The target was an ABM domain-containing protein from Actinomycetota.

Target sequence: MAFATLMQDPGADMAEAKDLAERKYGEQGSSRTGVSIALTGQGAGAITVTSMWDSTDDCFAGRAAIFGDTEVQAYIAANNQVGVQFGLSRVRNEVGNCEGAYAVAAVATATDHSDEAVAEVSQHIERIFLSQGINGARMVQMIAAGENTGSYVNLFYCDSVDSYFAASQAAWADSGFTSASQRIGASIVDRLISRML

Starting binder: SAQAQRVRELRIRIKYYMRLLESPEELTDFEIKVMAEAYINAQDALRELEEETGEDTSELRRRIEERFWSIAREGGYEERARELVR

In silico complex, binder last:
């Protein structure tokens, strides 16, 4: 399953951006479409569309059809879109319900990429983060990012950013989570917070 | 030119900060900090734009100030906002 992100210059009407993305991505076969506004980082204020596809071929076919759509083209032109950035990842695991008011993206590198390592870390994420009130987490691994290929993004879906920070603190105080993280060579390199629209 | 590129980058950043300030309907403690940073950065970027181009940004700066204090008051964060932006 492929996970794609498209960062784009926000339109004048964020509700319109959400409605258009959900309709057009859904029509082309995205199984889950999300729209968010970045709250932190250099791209703060930008809108990102996330989508999930059965395959990378389906993702690229859908992208071509969406950007060829006249309603989408009209929206892009009306909003003078700038700063478009596309990212493609493989979904490695999901726990809980990946919906909420916020998504916190924890970007990490790791040296062990095995399914066993992913399953072990995901079990600790589920045990700790969901018990602390986090709705769900999606682990994706970047496929086409140049030097960043193979890096991970853990997307934590929550209704309170304070709850995320409390859960993160609990995880890094937990010997099971820290041992598993050390064993796989995990290193957090960035953290970005977005509001889901 | 280098100036034209700087001006273009400033206009993009101002647009992003304005989108942030227009995005909340109800604030949280986390979001008032985000909004205060956006407010400060927008004012700084508008001042820099005025320095680079001679353009009068006073109306836009007033609109952004009104928006920021409006959302801070409606969310019950006015005291916190004063501390954040001094």

All structures and outcomes below were computed from models of the binding interface, not measured.

## Variant 1: Y16K+R19L

In the binder's first helix, Tyr16 lay against the target's Asp9, Pro10, Gly45 and Ala46, while Arg19 touched Pro10 and hydrogen-bonded to the Gly11 backbone. Predicted affinity fell, and the complex could not be modelled reliably. Leucine's side chain cannot donate that hydrogen bond and lysine lacks tyrosine's broad face, so either mutation could have been responsible.

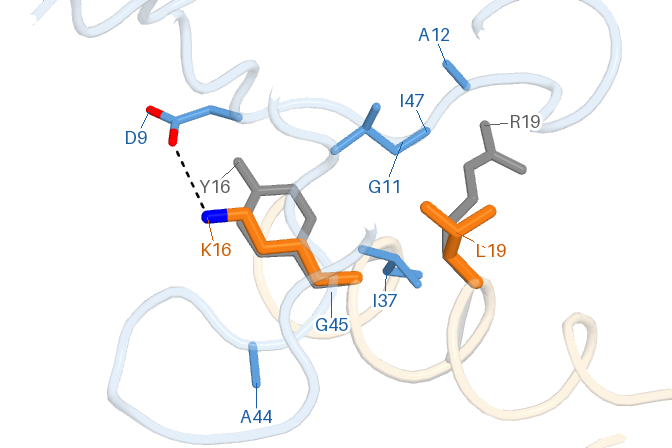
Y16K+R19L near target Asp9, Gly11 and Gly45, with old side chains gray, new ones orange and target residues blue. Throughout, dashed lines are the polar contacts of just the one model drawn; only those that persist from model to model count as bonds in the text.

## Variant 2: E31D

Glu31, in the binder's second helix, packed against and hydrogen-bonded to target Tyr102 and formed a salt bridge with Arg195. Shortening it lowered predicted affinity and left the placement uncertain. Aspartate keeps the charge but probably could not reach both partners.

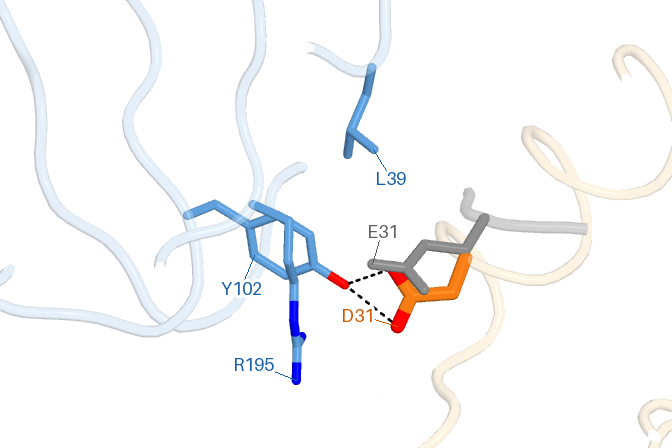
E31D beside target Tyr102 and Arg195.

## Variant 3: Y16G+L20W

Binder Tyr16 covered the target's loops at Pro10 and Gly45, and Leu20, one turn along, nestled against Ile37, Leu39, Ala44 and Gly45. Predicted affinity fell sharply, with no dependable binding mode. Glycine removes packing and can loosen a helix, while tryptophan may have crowded the leucine site.

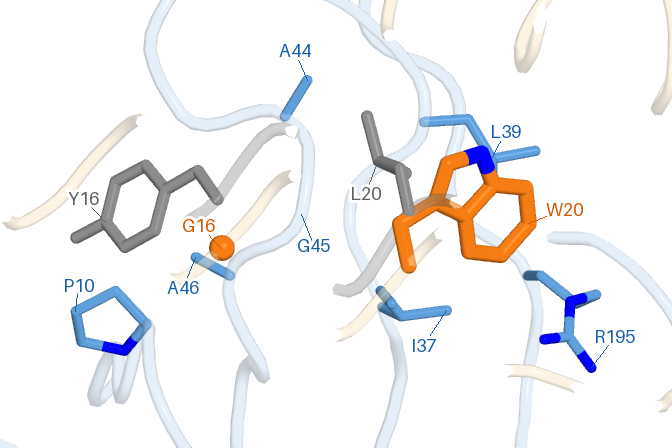
Y16G+L20W with target Pro10, Ile37, Leu39 and Gly45.

## Variant 4: R19E

This mutation reversed the charge of binder Arg19, the hydrogen-bond donor to the target's Gly11 backbone. The result was a drop in predicted affinity and an unresolved pose. Glutamate cannot donate to a carbonyl, and nearby target Asp9 may have repelled it.

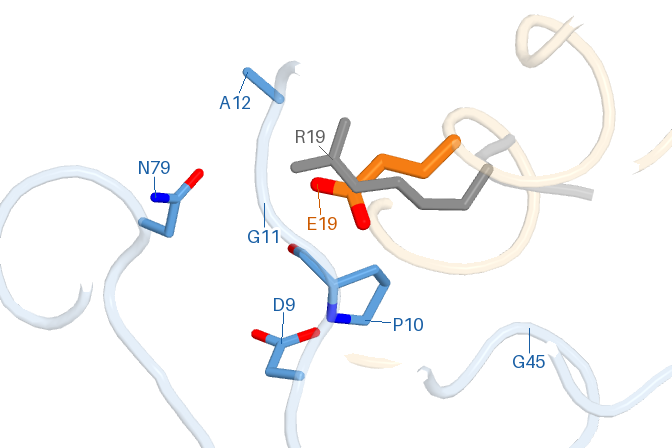
R19E, overlaid on the earlier pose, near target Asp9 and Gly11.

## Variant 5: E31R

Arginine replaced binder Glu31, the partner of target Tyr102 and Arg195. Predicted affinity dropped steeply, and no convincing complex emerged. A salt bridge had presumably given way to repulsion between two positive side chains.

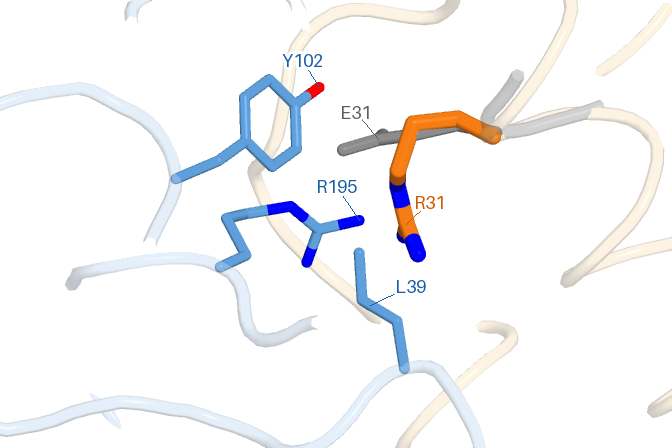
E31R, overlaid on the earlier pose, by target Tyr102 and Arg195.

## Variant 6: E22D+E31D

Two binder glutamates were shortened: loop residue Glu22, which only grazed target Met14, and Glu31, which held Tyr102 and Arg195. A large fall in predicted affinity followed, without a trustworthy pose. It exceeded the loss from E31D alone, although Glu22's marginal contact did not explain why.

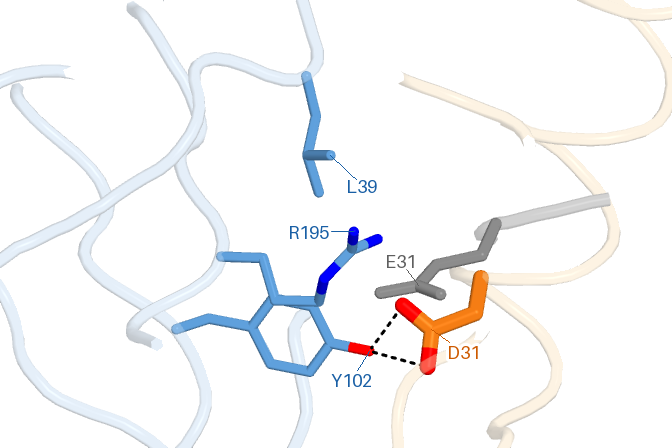
The E31D site with target Leu39, Tyr102 and Arg195.

## Variant 7: L20Y+T28W

Binder Leu20 occupied the hydrophobic patch around target Ile37 and Leu39, whereas loop residue Thr28 just brushed Tyr102. With both made aromatic, predicted affinity fell a long way and the binder's position became uncertain. Either ring may have been too bulky.

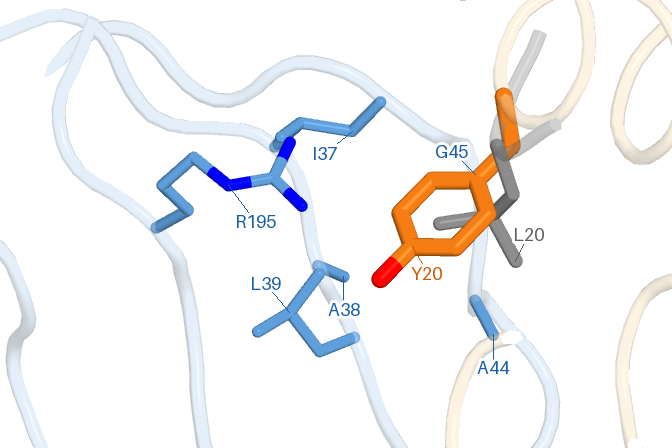
L20Y, overlaid on the earlier pose, by target Ile37, Leu39 and Ala44.

## Variant 8: R19V

Valine took the place of binder Arg19, which reached target Pro10 and the Gly11 backbone. Predicted affinity declined, and the model settled on no reliable arrangement. A short, nonpolar side chain likely gave up both the reach and the hydrogen bond.

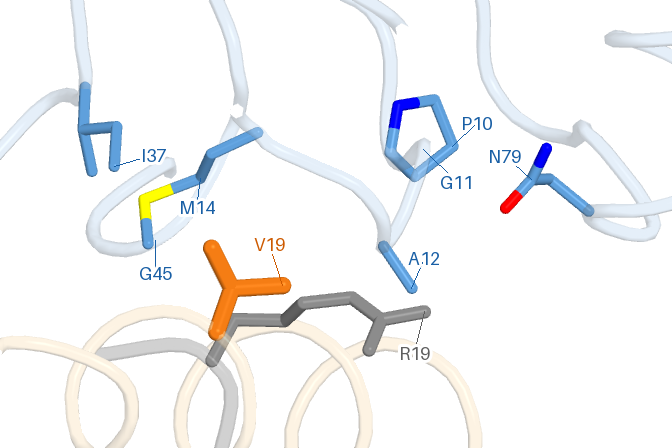
R19V near target Pro10, Gly11 and Ala12.

## Variant 9: P24S+F30L

The binder's loop residue Pro24 lightly touched target Arg195, and Phe30 in the second helix rested on Leu39, Val161 and Ile193. This pair lowered predicted affinity and yielded no credible pose. Leucine may have covered the hydrophobic surface less fully, or serine may have slackened the loop.

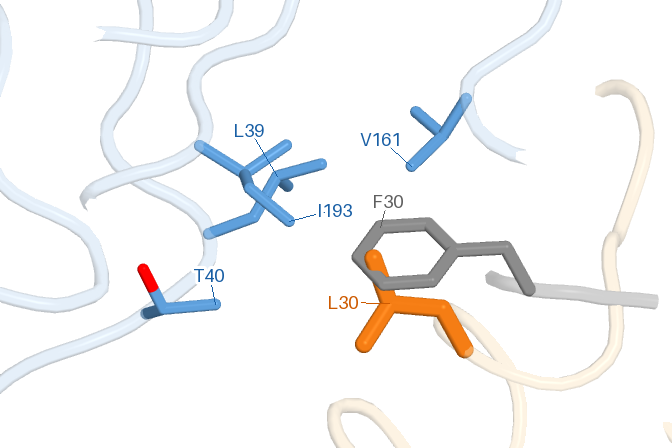
F30L against target Leu39, Val161 and Ile193.

## Variant 10: L20F+E31D

Both binder helices changed, at Leu20 against target Ile37, Leu39, Ala44 and Gly45, and at Glu31 against Tyr102 and Arg195. Predicted affinity plunged, leaving the binding mode undefined. The loss was greater than with E31D alone, suggesting that phenylalanine fitted the leucine site poorly.

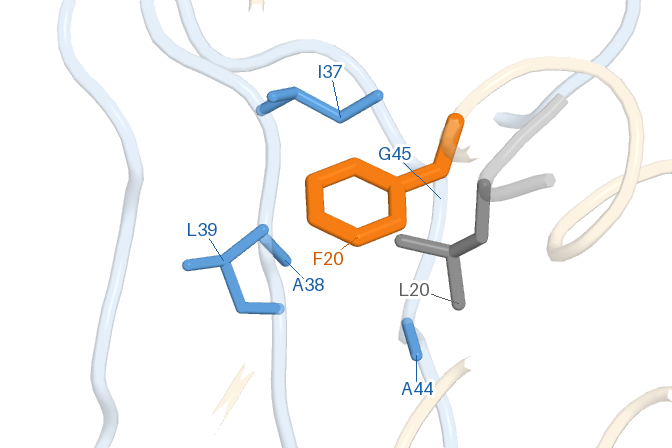
L20F among target Ile37, Leu39, Ala44 and Gly45.

## Variant 11: K15Y

Lys15, in the binder's first helix, leaned on target Asp9 and formed a salt bridge with it. Predicted affinity was essentially unchanged. The tyrosine packed on Pro10 instead, and binder Arg19 lost its hydrogen bond to Gly11. New packing may have offset the lost polar contacts, and the starting design remained the running best.

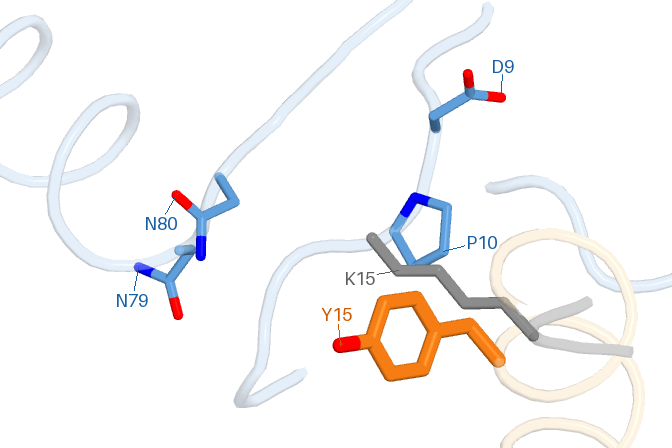
K15Y beside target Asp9 and Pro10.

## Variant 12: R19W+F30N

These mutations removed binder Arg19 from target Pro10 and Gly11, and Phe30 from Leu39, Val161 and Ile193. Predicted affinity held about level. The binder, however, adopted a different pose, with Trp19 against target Phe165 and Arg191 and Asn30 making no lasting contact. The tie therefore said little about tolerance at the original site, and neither mutation was kept.

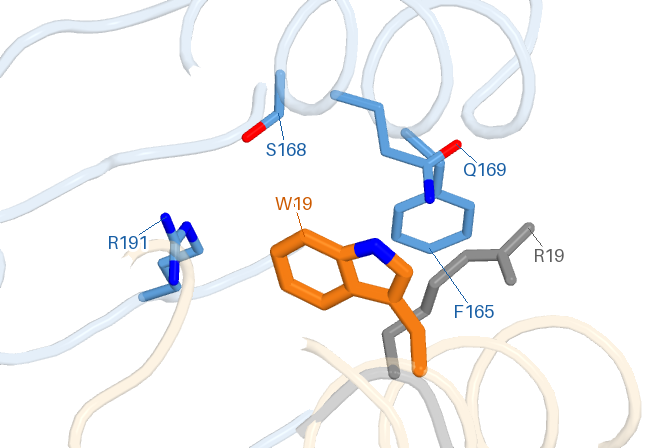
R19W near target Phe165 and Arg191, with the old binder overlaid on the new pose.

## Variant 13: Y16R

Binder Tyr16, lying on target Asp9, Pro10, Gly45 and Ala46, became arginine. Predicted affinity rose substantially. Arg16 still packed on Gly45 and Ala46 and added a salt bridge to Asp9, which binder Lys15 no longer touched. Binder Arg19 also gained a hydrogen bond to the Gly45 backbone. Arginine probably suited the site by combining a flat packing surface with a charge complementary to Asp9. This variant became the running best.

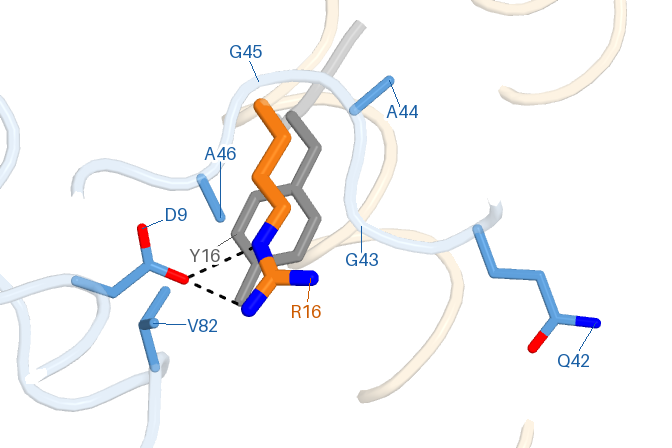
Y16R with target Asp9, Gly45 and Ala46.

## Variant 14: R19K+R86Q

In the running best, binder Arg19 formed a salt bridge with target Asp9, hydrogen-bonded to the backbones of Gly11, Ala12 and Gly45, and packed on Ala12, Met14, Ile37 and Ile47. The terminal Arg86 had no stable target contact. Mutating both reduced predicted affinity.

Lys19 retained the Gly11 and Ala12 bonds and touched Pro10 and Met14, but lost the salt bridge and the Gly45 bond, while Gln86 stayed out of contact. Binder Arg16 also let go of Ala46, and Phe30 of Leu39. This thinner network may explain the loss, though R19K was not tested alone.

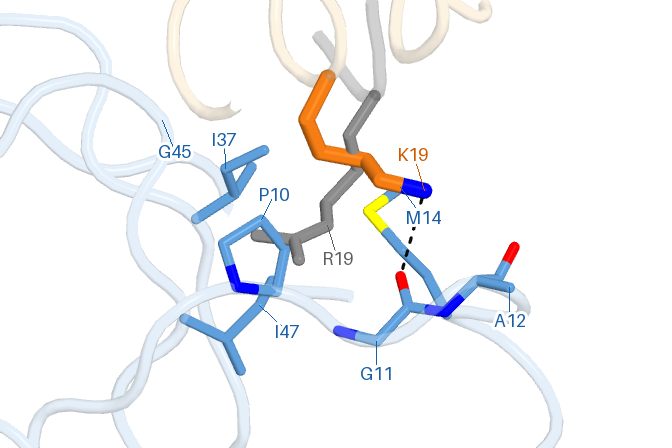
R19K near target Pro10, Gly11, Ala12 and Met14.

## Variant 15: R19W+F30E

Binder Arg19 tied together the target's Asp9, Gly11, Ala12 and Gly45, and Phe30 now rested on Leu39, Tyr102, Val161 and Ile193. Against the Y16R design, predicted affinity fell heavily, and no pose could be trusted. Tryptophan probably could not reproduce the polar network, and glutamate would have brought a charge to a largely hydrophobic surface.

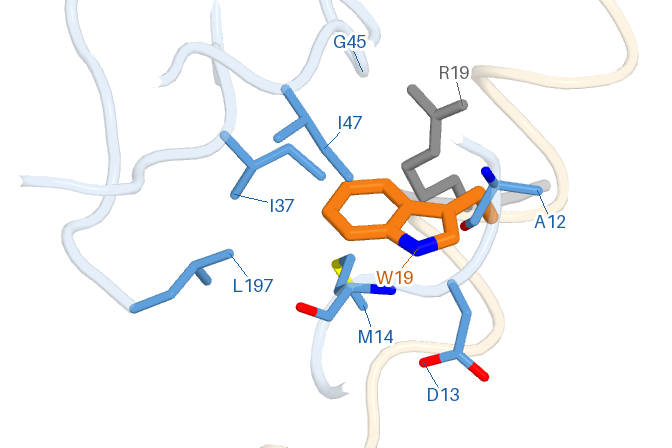
R19W, overlaid on the earlier pose, near target Ala12, Met14 and Ile37.

## Variant 16: R19K+S23P

Binder Arg19, with its bonds to target Asp9 and the loop backbones, was mutated together with Ser23, which sat between the helices, touching target Met14 and hydrogen-bonding to Arg195. Predicted affinity rose over the Y16R design, and both mutations were kept.

Lys19 packed on Pro10 and bonded to the Gly11 and Ala12 backbones, while Pro23 only skimmed Arg195. These sparser contacts did not explain the gain. Since R19K had fared worse alongside R86Q, proline may have helped by stiffening the binder's loop, but no variant isolated it.

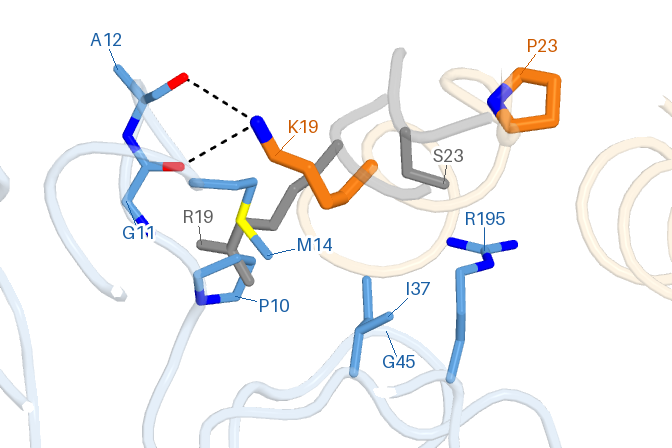
R19K+S23P with target Gly11, Ala12, Met14 and Arg195.

## The final design

The best design overall carried Y16R+R19K+S23P. Its interface was modelled with confidence, and its predicted affinity stood far above that of the start.

Final binder: SAQAQRVRELRIRIKRYMKLLEPPEELTDFEIKVMAEAYINAQDALRELEEETGEDTSELRRRIEERFWSIAREGGYEERARELVR

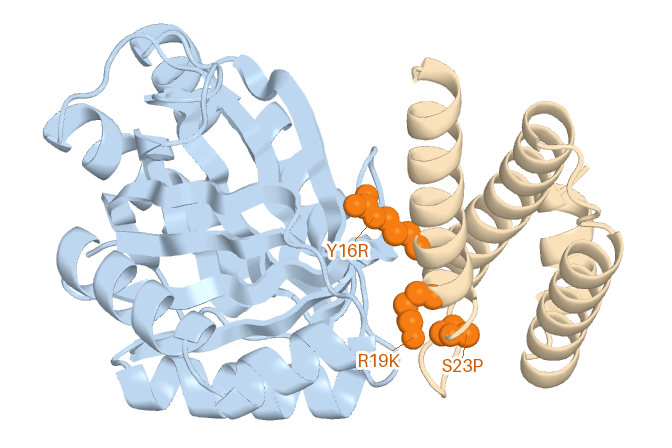
The final complex, with the target pale blue, the binder pale orange and the mutated side chains as orange spheres.

## What the predictions favored

On the binder's first helix, the predictions favored arginine at 16, pairing with target Asp9 while lying on Gly45 and Ala46. Position 19 suited a long, positive hydrogen-bond donor for the backbone around Gly11: arginine, or lysine in company with Pro23. Leucine at 20 covered Ile37, Ala44 and Gly45. Position 15 tolerated tyrosine in the starting design.

On the second helix, they favored full-length glutamate at 31 for target Tyr102 and Arg195. Phenylalanine at 30 spanned the patch of Leu39, Val161 and Ile193, with Val34 also resting on Leu39.

The clearest things to avoid were a shorter or positive side chain at 31 and a short nonpolar or acidic one at 19. Aromatics at 20, glycine at 16 and replacements for Phe30 also looked unfavorable in this pose, though each was tested only alongside another mutation.